The target is the ubiquitin-like domain-containing protein of Emiliania huxleyi.

Target sequence: MGCTIAVKVVDQDGREDAYIVEMDNSLAPMTDQYCHTRGIGDSSRSTLRFLFDGERVNSHQTPRMLELEDGDCIDVMTEQLGGVEYGSRGDHGADQYSIHTYLP

Starting nanobody, numbered sequentially along the chain: QVQLVETGGGLVQAGGSLRLSCAASGNDFIVEPMGWYRQAPGKQRELVAAITSSGTTKYADSVQGRFTISRDNAKNAVYLQMNSLTPEDTAVYFCNAYVTPPDDRRGLYPYWGQGTQVTVSS

A model of the two together, with the target as the first chain:
């Protein structure tokens, strides 16, 4: 069991999810969980970009390689405007402070 | 400021049980996730168990089946039921929580308790 940190992932709509990740493991479990939770299939996955500090995050990289620190934010973007209204969240505006955390 | 207060540590004989409790005190914040870590002398701090507000859990392999984490969202409290204890479980146990403040929704800030000693004698 290695050292863990929490990382927040924020999409273009401002939706936020948190992930507890191990410093020396690849980020693939996190990106896999993100896609699973959002219903993003393998064919659509190539349209996603995960960014830290403006740099692309590849799934084989570890938090240590990226110099992520506990509580850092990763932004996710798509090349298309798809997913503005995923069915997994309620409609607009109810509780903007509600955050789901995943333990991939 | 958020404070984590642990209780329930102590000395117990092997095969025994102990229940740890930890509550996050403070106002108007989101606490997610919460968990327990432990550190034995000369060893690295390790995750024991974590739990999300929705009840999803993760356990270290060494405690799976013996320890149970649970939480009370109304109190921002987390509990660790430790059964079938062995001397290898002897450590300082730390409560951990992540907090998103109401005025900084992108914030995710870790907080740690002071730790509580658990000693398992043979």
């Amino acid at each position: 069991m290695g050292c863990t940190i929490a990382v927040k992932v924020v999409d273009q709509d401002g939706r936020e999810d948190a992930y507890i990740v191990e410093m020396d493991n690849s980020l693939a479990p996190m990106t896999d969980q993100y896609c699973h939770t959002r219903g993003i299939g393998d064919s659509s996955r190539s349209t996603l970009r995960f960014l830290f500090d403006g740099e692309r995050v590849n799934s084989h990289q570890t938090p240590r390689m990226l110099e992520l620190e506990d509580g850092d934010c990763i932004d996710v973007m798509t090349e298309q405007l798809g997913g503005v209204e995923y069915g997994s969240r309620g409609d607009h505006g109810a509780d903007q402070y509600s955050i789901h955390t995943y333990l991939p | 400021q958020v404070q984590l207060v642990e209780t329930g540590g102590g000395l117990v004989q092997a095969g025994g049980s102990l229940r740890l409790s930890c509550a996050a005190s403070g106002n108007d914040f989101i606490v997610e996730p919460m968990g327990w870590y432990r550190q034995a002398p000369g060893k690295q701090r390790e995750l024991v168990a974590a739990i999300t507000s929705s009840g999803t859990t993760k356990y270290a392999d060494s405690v799976q089946g013996r320890f149970t984490i649970s939480r009370d969202n109304a109190k921002n409290a987390v509990y660790l039921q430790m059964n079938s204890l062995t001397p290898e479980d002897t450590a300082v146990y730390f409560c951990n929580a992540y907090v998103t403040p109401p005025d900084d929704r992108r914030g995710l800030y870790p907080y740690w308790g002071q730790g509580t000693q658990v000693t398992v004698s043979s």

All structures and binding changes described here are computed predictions, not laboratory measurements.

## Trial 1

The starting nanobody, the first template, receives I to E at position 30 and Y to A at position 98. In CDR1, I30 rests against target Y97; in CDR3, Y98 lies on target A6 and D70 and hydrogen-bonds to D70. Computed binding goes down sharply, and no reliable pose emerges. Both mutations remove nonpolar surface, so either could be responsible.

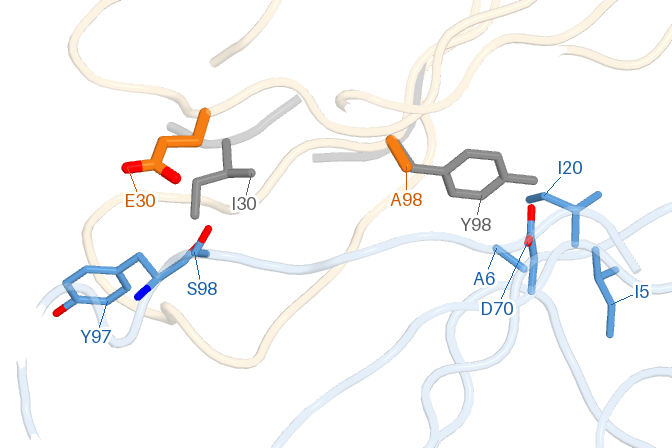
I to E at position 30 and Y to A at position 98, overlaid on the template's pose near target A6, D70 and Y97, with old side chains gray, new ones orange and target residues blue. Each close-up shows one of several predicted models, with close polar atoms joined by dashes; a bond that most other predictions lack is treated as absent in the text.

## Trial 2

The mutations are P to H at position 33 and A to S at position 50. Binder P33 contacts target I20 and T101, while A50, in CDR2, grazes target L103. The pair is computed to be strongly unfavorable, leaving the binding mode uncertain. Both add polarity beside aliphatic target side chains, a plausible mismatch.

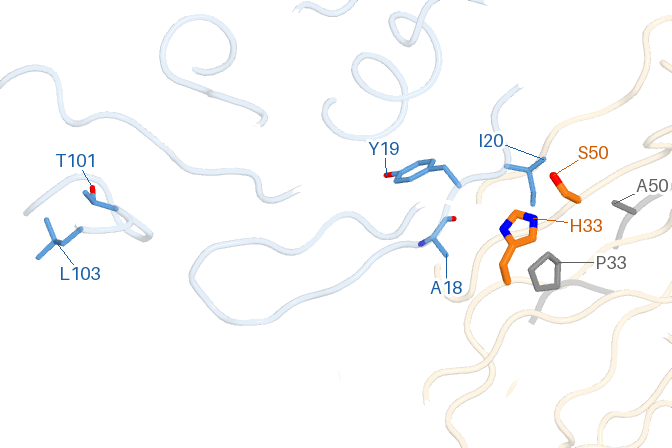
P to H at position 33 and A to S at position 50, with target I20, T101 and L103.

## Trial 3

This trial combines Y to L at position 98 with G to R at position 107. Binder Y98 engages target A6 and D70, and the backbone of G107 hydrogen-bonds to target K8. Computed binding goes far down, with no dependable pose. Leucine cannot bond to D70, and arginine brings bulk and like charge toward K8; either may contribute.

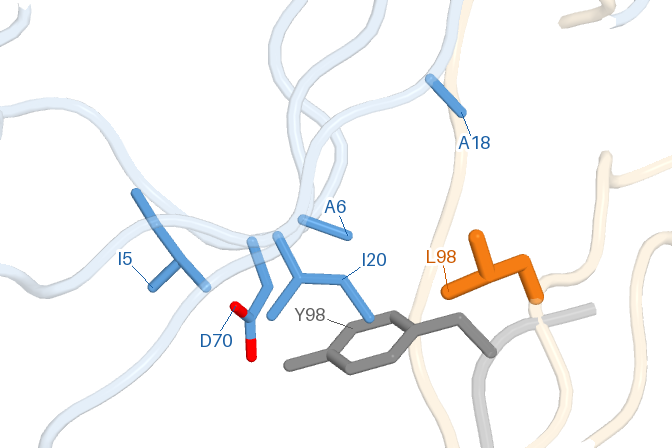
Y to L at position 98, with target A6, I20 and D70.

## Trial 4

The single mutation is L to P at position 108, a CDR3 residue resting on target A6. It is computed to be highly unfavorable, and the nanobody has no clear placement. Proline shortens the side chain and constrains the backbone, which may disturb the adjacent G107 bond to target K8.

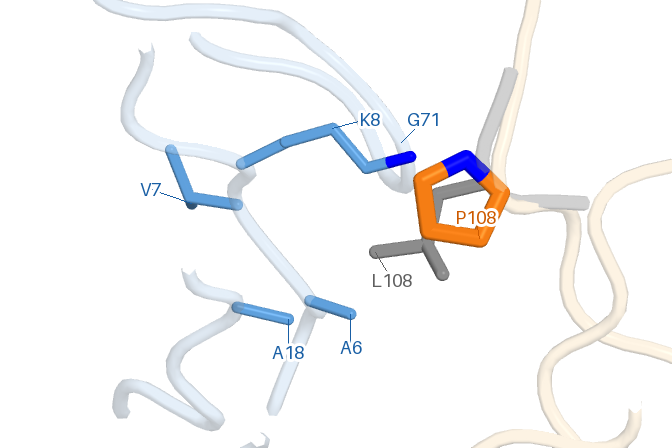
L to P at position 108, overlaid on the template's pose near target A6, K8 and G71.

## Trial 5

The same contact with target A6 is altered by L to I at position 108. Computed binding goes down steeply, without a credible pose. Isoleucine matches leucine in size and hydrophobicity but branches closer to the backbone, so the site appears to recognize shape.

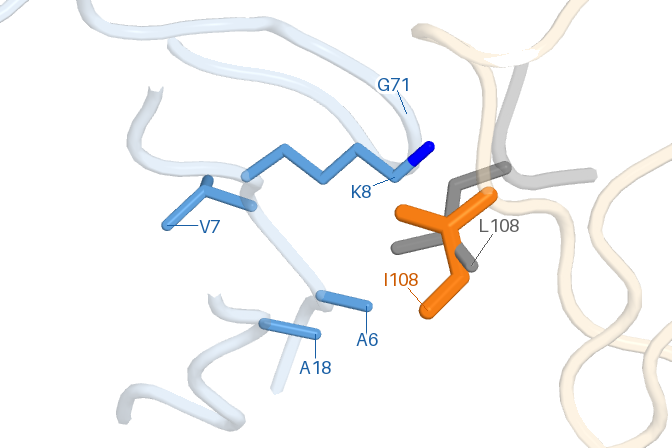
L to I at position 108, with target A6, V7 and K8.

## Trial 6

Two lysines enter CDR3: L to K at position 108 and P to K at position 110. The old residues contact target A6 and D70, respectively. The result is computed to be very unfavorable, and no pose is well defined. Although lysine could in principle pair with D70, losing the leucine may suffice to explain the drop.

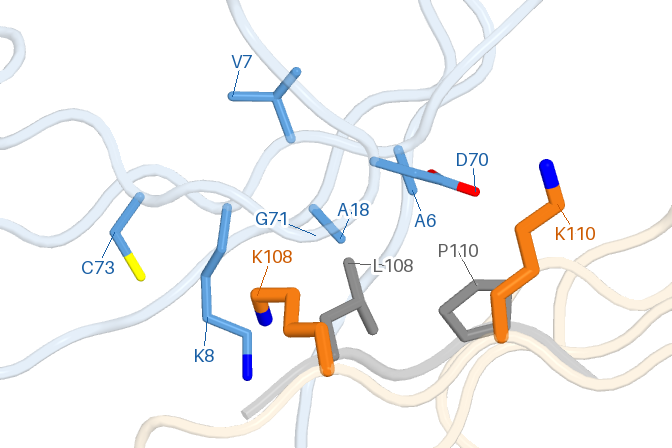
L to K at position 108 and P to K at position 110, overlaid on the template's pose near target A6, K8 and D70.

## Trial 7

CDR2 receives T to I at position 52 and T to E at position 57. Binder T52 sits against target T101 and L103, and T57 only brushes L103. Computed binding is essentially unchanged, and the template stays. The new side chains keep the same contacts, while binder E32 loses a hydrogen bond to target T101. This edge of the interface seems tolerant.

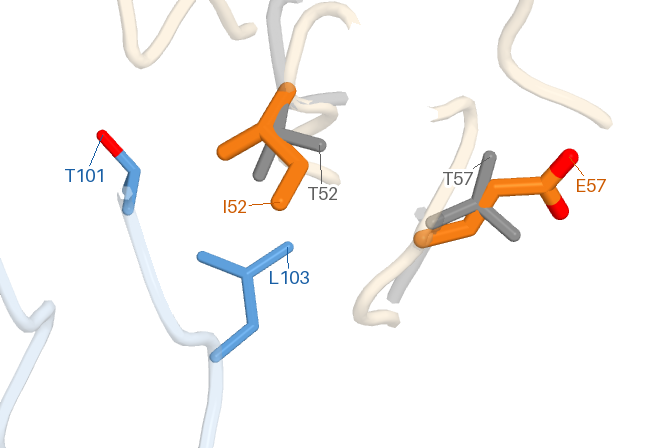
T to I at position 52 and T to E at position 57, with target T101 and L103.

## Trial 8

The mutations are E to H at position 32 and S to N at position 54. Binder E32 touches and hydrogen-bonds to target T101, whereas S54 has no consistent partner. Computed binding goes up greatly, and this design becomes the template.

The nanobody shifts on the target. H32 now lies on target A18, and N54 lightly touches target D17 and T37. Binder P33 and T52 leave target T101, and T52 also leaves L103; P33 gains target A18, and L108 gains V7 and A18. Removing a negative charge may ease the approach to the strand carrying target E16 and D17, though neither mutation is tested alone.

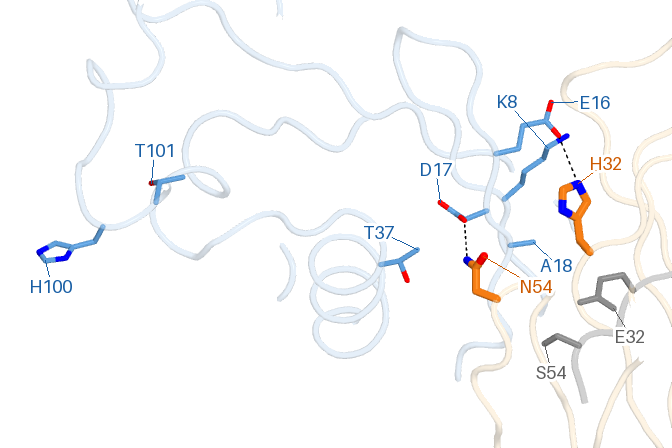
E to H at position 32 and S to N at position 54, with target E16, D17, A18, T37 and T101.

## Trial 9

Next come K to P at position 58 and Y to M at position 98. In the shifted pose, binder K58 forms a salt bridge with target E22, and Y98 contacts target A6, I20 and D70, still hydrogen-bonding to D70. Computed binding goes down heavily, and the pose becomes unreliable. Neither replacement can reproduce the polar bond of its predecessor, a likely cost.

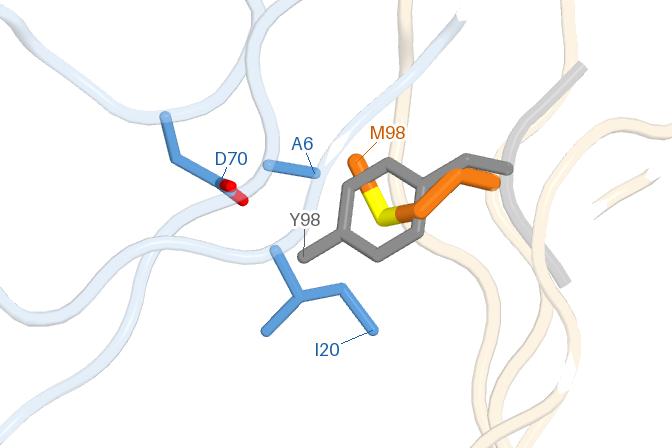
Y to M at position 98, with target A6, I20 and D70.

## Trial 10

This trial pairs Y to F at position 98 with L to V at position 108. Binder Y98 bonds to target D70, while L108 nestles among target A6, V7, K8, A18 and G71. These conservative mutations are computed to be strongly unfavorable, with no settled pose. Phenylalanine lacks the hydroxyl and valine has less reach, but their effects cannot be separated.

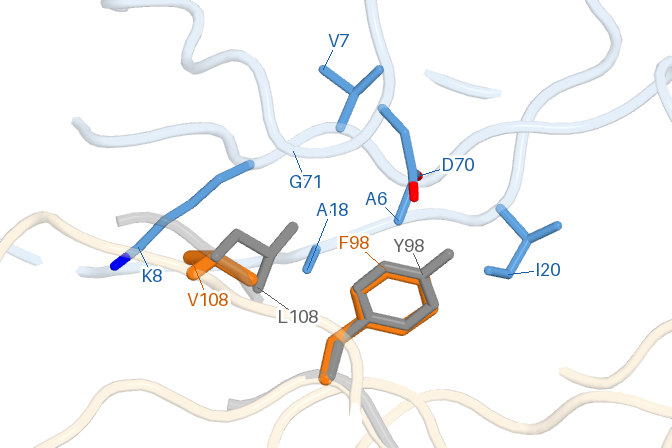
Y to F at position 98 and L to V at position 108, overlaid on the template's pose near target A6, K8, D70 and G71.

## Trial 11

The template receives P to S at position 33 and T to H at position 100. Binder P33 covers target A18 and I20, and T100 hydrogen-bonds to target K8. Computed binding goes down by a wide margin, and no convincing complex forms. Serine may cover the nonpolar patch poorly, or histidine may be too bulky to preserve the K8 bond.

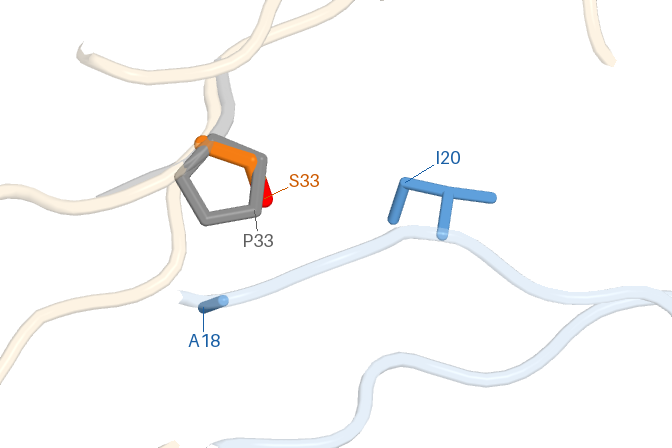
P to S at position 33, overlaid on the template's pose near target A18 and I20.

## Trial 12

The mutation is L to R at position 108, again in the site bounded by target A6, V7, K8, A18 and G71. It is computed to be severely unfavorable and yields no trustworthy pose. A long, positive side chain probably suits neither the leucine-shaped space nor the neighboring K8.

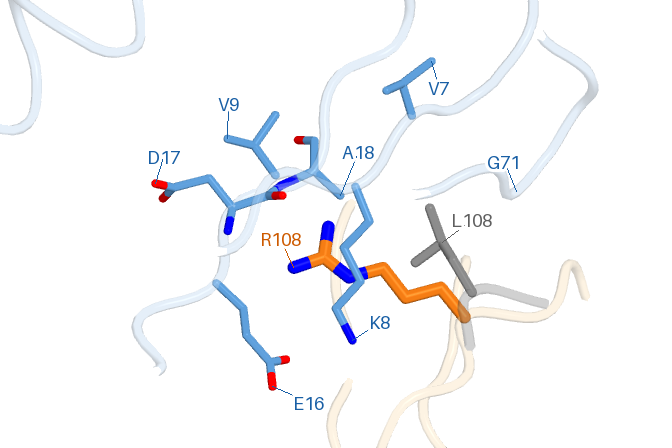
L to R at position 108, with target V7, K8, A18 and G71.

## Trial 13

The only mutation is P to I at position 33, where proline contacts target A18 and I20. Computed binding goes up, making this the new template. I33 keeps both contacts and adds target Y19. A larger aliphatic group likely covers this strand more fully, consistent with the poor showing of the pairs containing polar histidine or serine here.

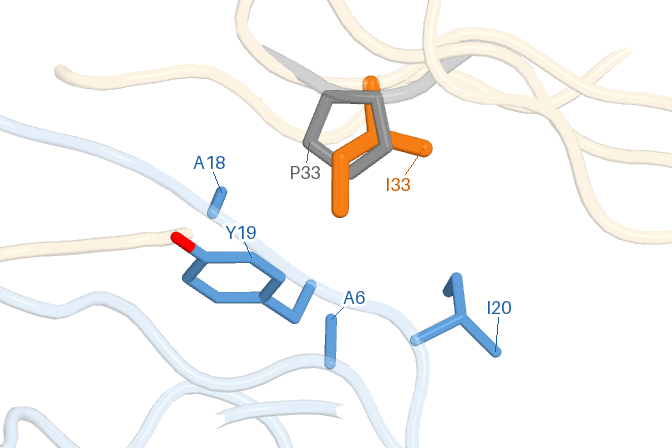
P to I at position 33, with target A18, Y19 and I20.

## Trial 14

The mutations are T to I at position 56 and P to A at position 110. Binder T56, in CDR2, contacts and hydrogen-bonds to Q33 on a target helix; P110 now only skims target D70. Computed binding holds about level, so the template is retained. I56 touches Q33 without the hydrogen bond, A110 stays marginal, and binder L108 loses target A18. Neither that bond nor the proline appears essential.

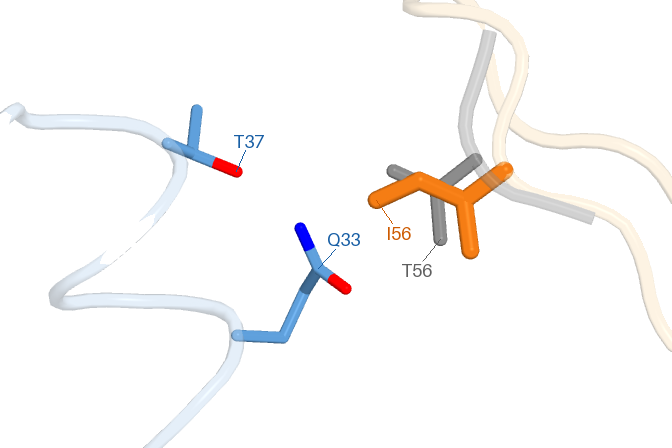
T to I at position 56, with target Q33 and T37.

## Trial 15

This trial joins H to Y at position 32 and L to G at position 108. In the current template, H32 contacts target E16 and A18 and hydrogen-bonds to E16, while L108 fills its site by target A6 and K8. Computed binding goes down drastically, with no clear pose. Deleting the leucine side chain could account for this, so little is learned about tyrosine at 32.

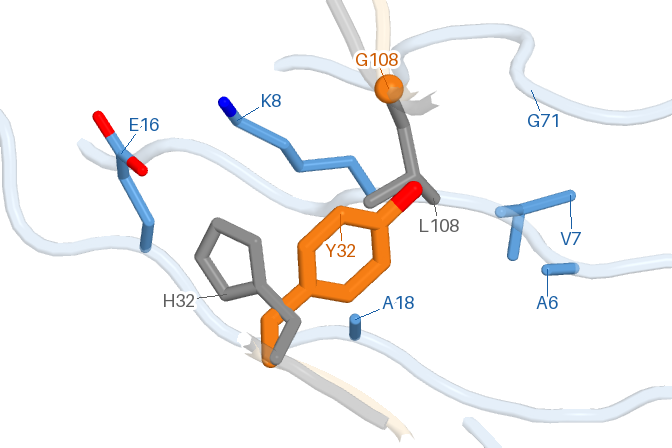
H to Y at position 32 and L to G at position 108, overlaid on the template's pose near target A6, K8, E16 and A18.

## Trial 16

CDR3 receives Y to N at position 98 and L to F at position 108. Both old residues touch target A6, with Y98 also bonding to D70 and L108 reaching V7, K8, A18 and G71. The combination is computed to be very unfavorable, and its placement is uncertain. Asparagine may be too short to replace tyrosine, and phenylalanine too broad for the leucine site.

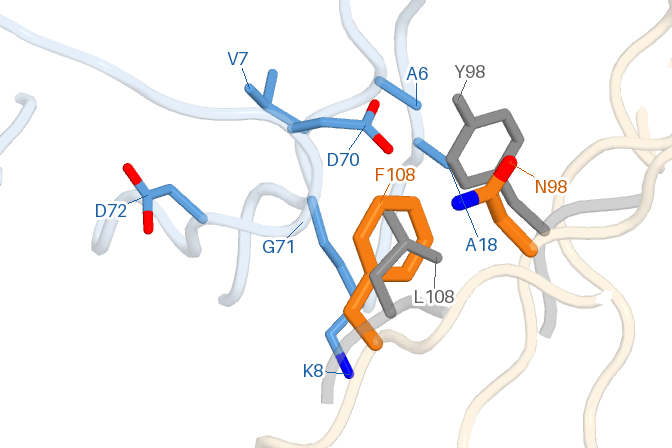
Y to N at position 98 and L to F at position 108, with target A6, K8, D70 and G71.

## Trial 17

The mutations are T to S at position 52 and T to I at position 56. Binder T52 has only slight contact with target A18, and T56 hydrogen-bonds to target Q33. Computed binding goes up, and both mutations enter the template.

S52 remains marginal, and I56 rests on Q33 without the bond. Elsewhere, binder H32 gains target K8 and L108 loses A18. These contacts do not clearly explain the gain. I56 brings no benefit alongside A110 in trial 14, which hints at a role for S52, but serine is never tested alone.

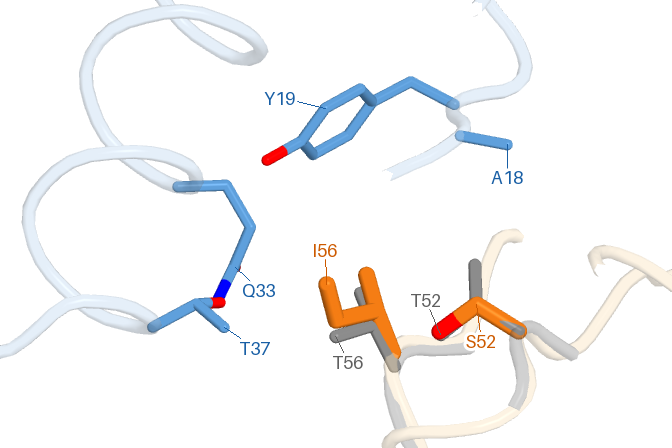
T to S at position 52 and T to I at position 56, with target A18, Q33 and T37.

## Trial 18

This trial makes G to H at position 107 and L to V at position 108. The binder's G107 backbone bonds to target K8, and L108 contacts target A6, V7, K8 and G71. Computed binding goes down, and the template stands.

H107 only brushes target K8, G71 and D72, without the backbone bond. V108 keeps K8 and G71 and forms a backbone hydrogen bond with G71, but loses A6 and V7. Binder N54 gains a bond to target D17, while H32 loses K8. The new bonds apparently do not repay the lost contacts.

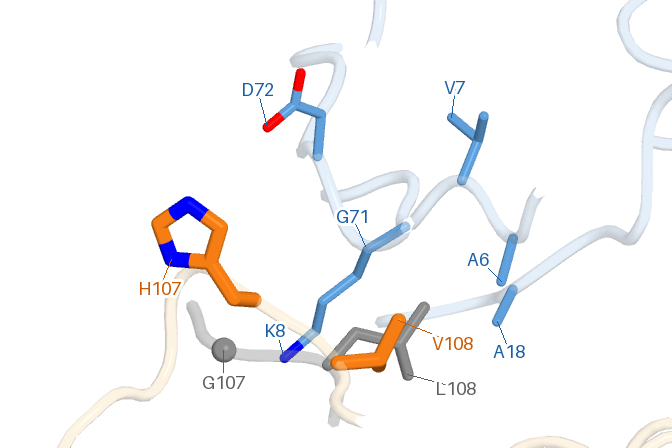
G to H at position 107 and L to V at position 108, with target A6, V7, K8 and G71.

## What the predictions favor

The best design comes from trial 17 and carries H32, I33, S52, N54 and I56. Its computed binding is far above that of the starting nanobody, and its interface is predicted with confidence.

Final sequence: QVQLVETGGGLVQAGGSLRLSCAASGNDFIVHIMGWYRQAPGKQRELVAAISSNGITKYADSVQGRFTISRDNAKNAVYLQMNSLTPEDTAVYFCNAYVTPPDDRRGLYPYWGQGTQVTVSS

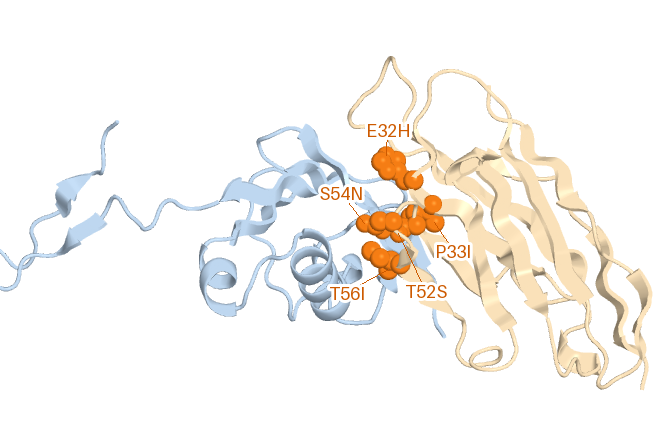
The final complex, with the target pale blue, the binder pale orange and the side chains that differ from the start as orange spheres.

The predictions favor a binder centered on the target strands bearing A6 to K8 and E16 to E22. CDR3 supplies the core. Leucine is preferred at binder position 108, against target A6, V7, K8 and G71; every variant replacing it lowers computed binding, even with isoleucine alone. Binder Y98 offers a ring to target A6 and a hydroxyl to D70, and is best kept, although its replacements all come with a second mutation. Target K8 takes hydrogen bonds from binder T100 and the backbones of R105 and G107, which argues against added bulk at 100 or 107.

In CDR1, the predictions favor isoleucine at 33 over target A18, Y19 and I20. Histidine at 32, introduced together with N54, bonds to target E16. Around this core, binder K58, R105 and R106 form salt bridges with target E22, E16 and D75, respectively, while CDR2 positions 52 and 56 leave more room for variation. The changes to avoid are reshaping or charging position 108, placing a polar group at 33, and giving up the bonds to target K8 and D70.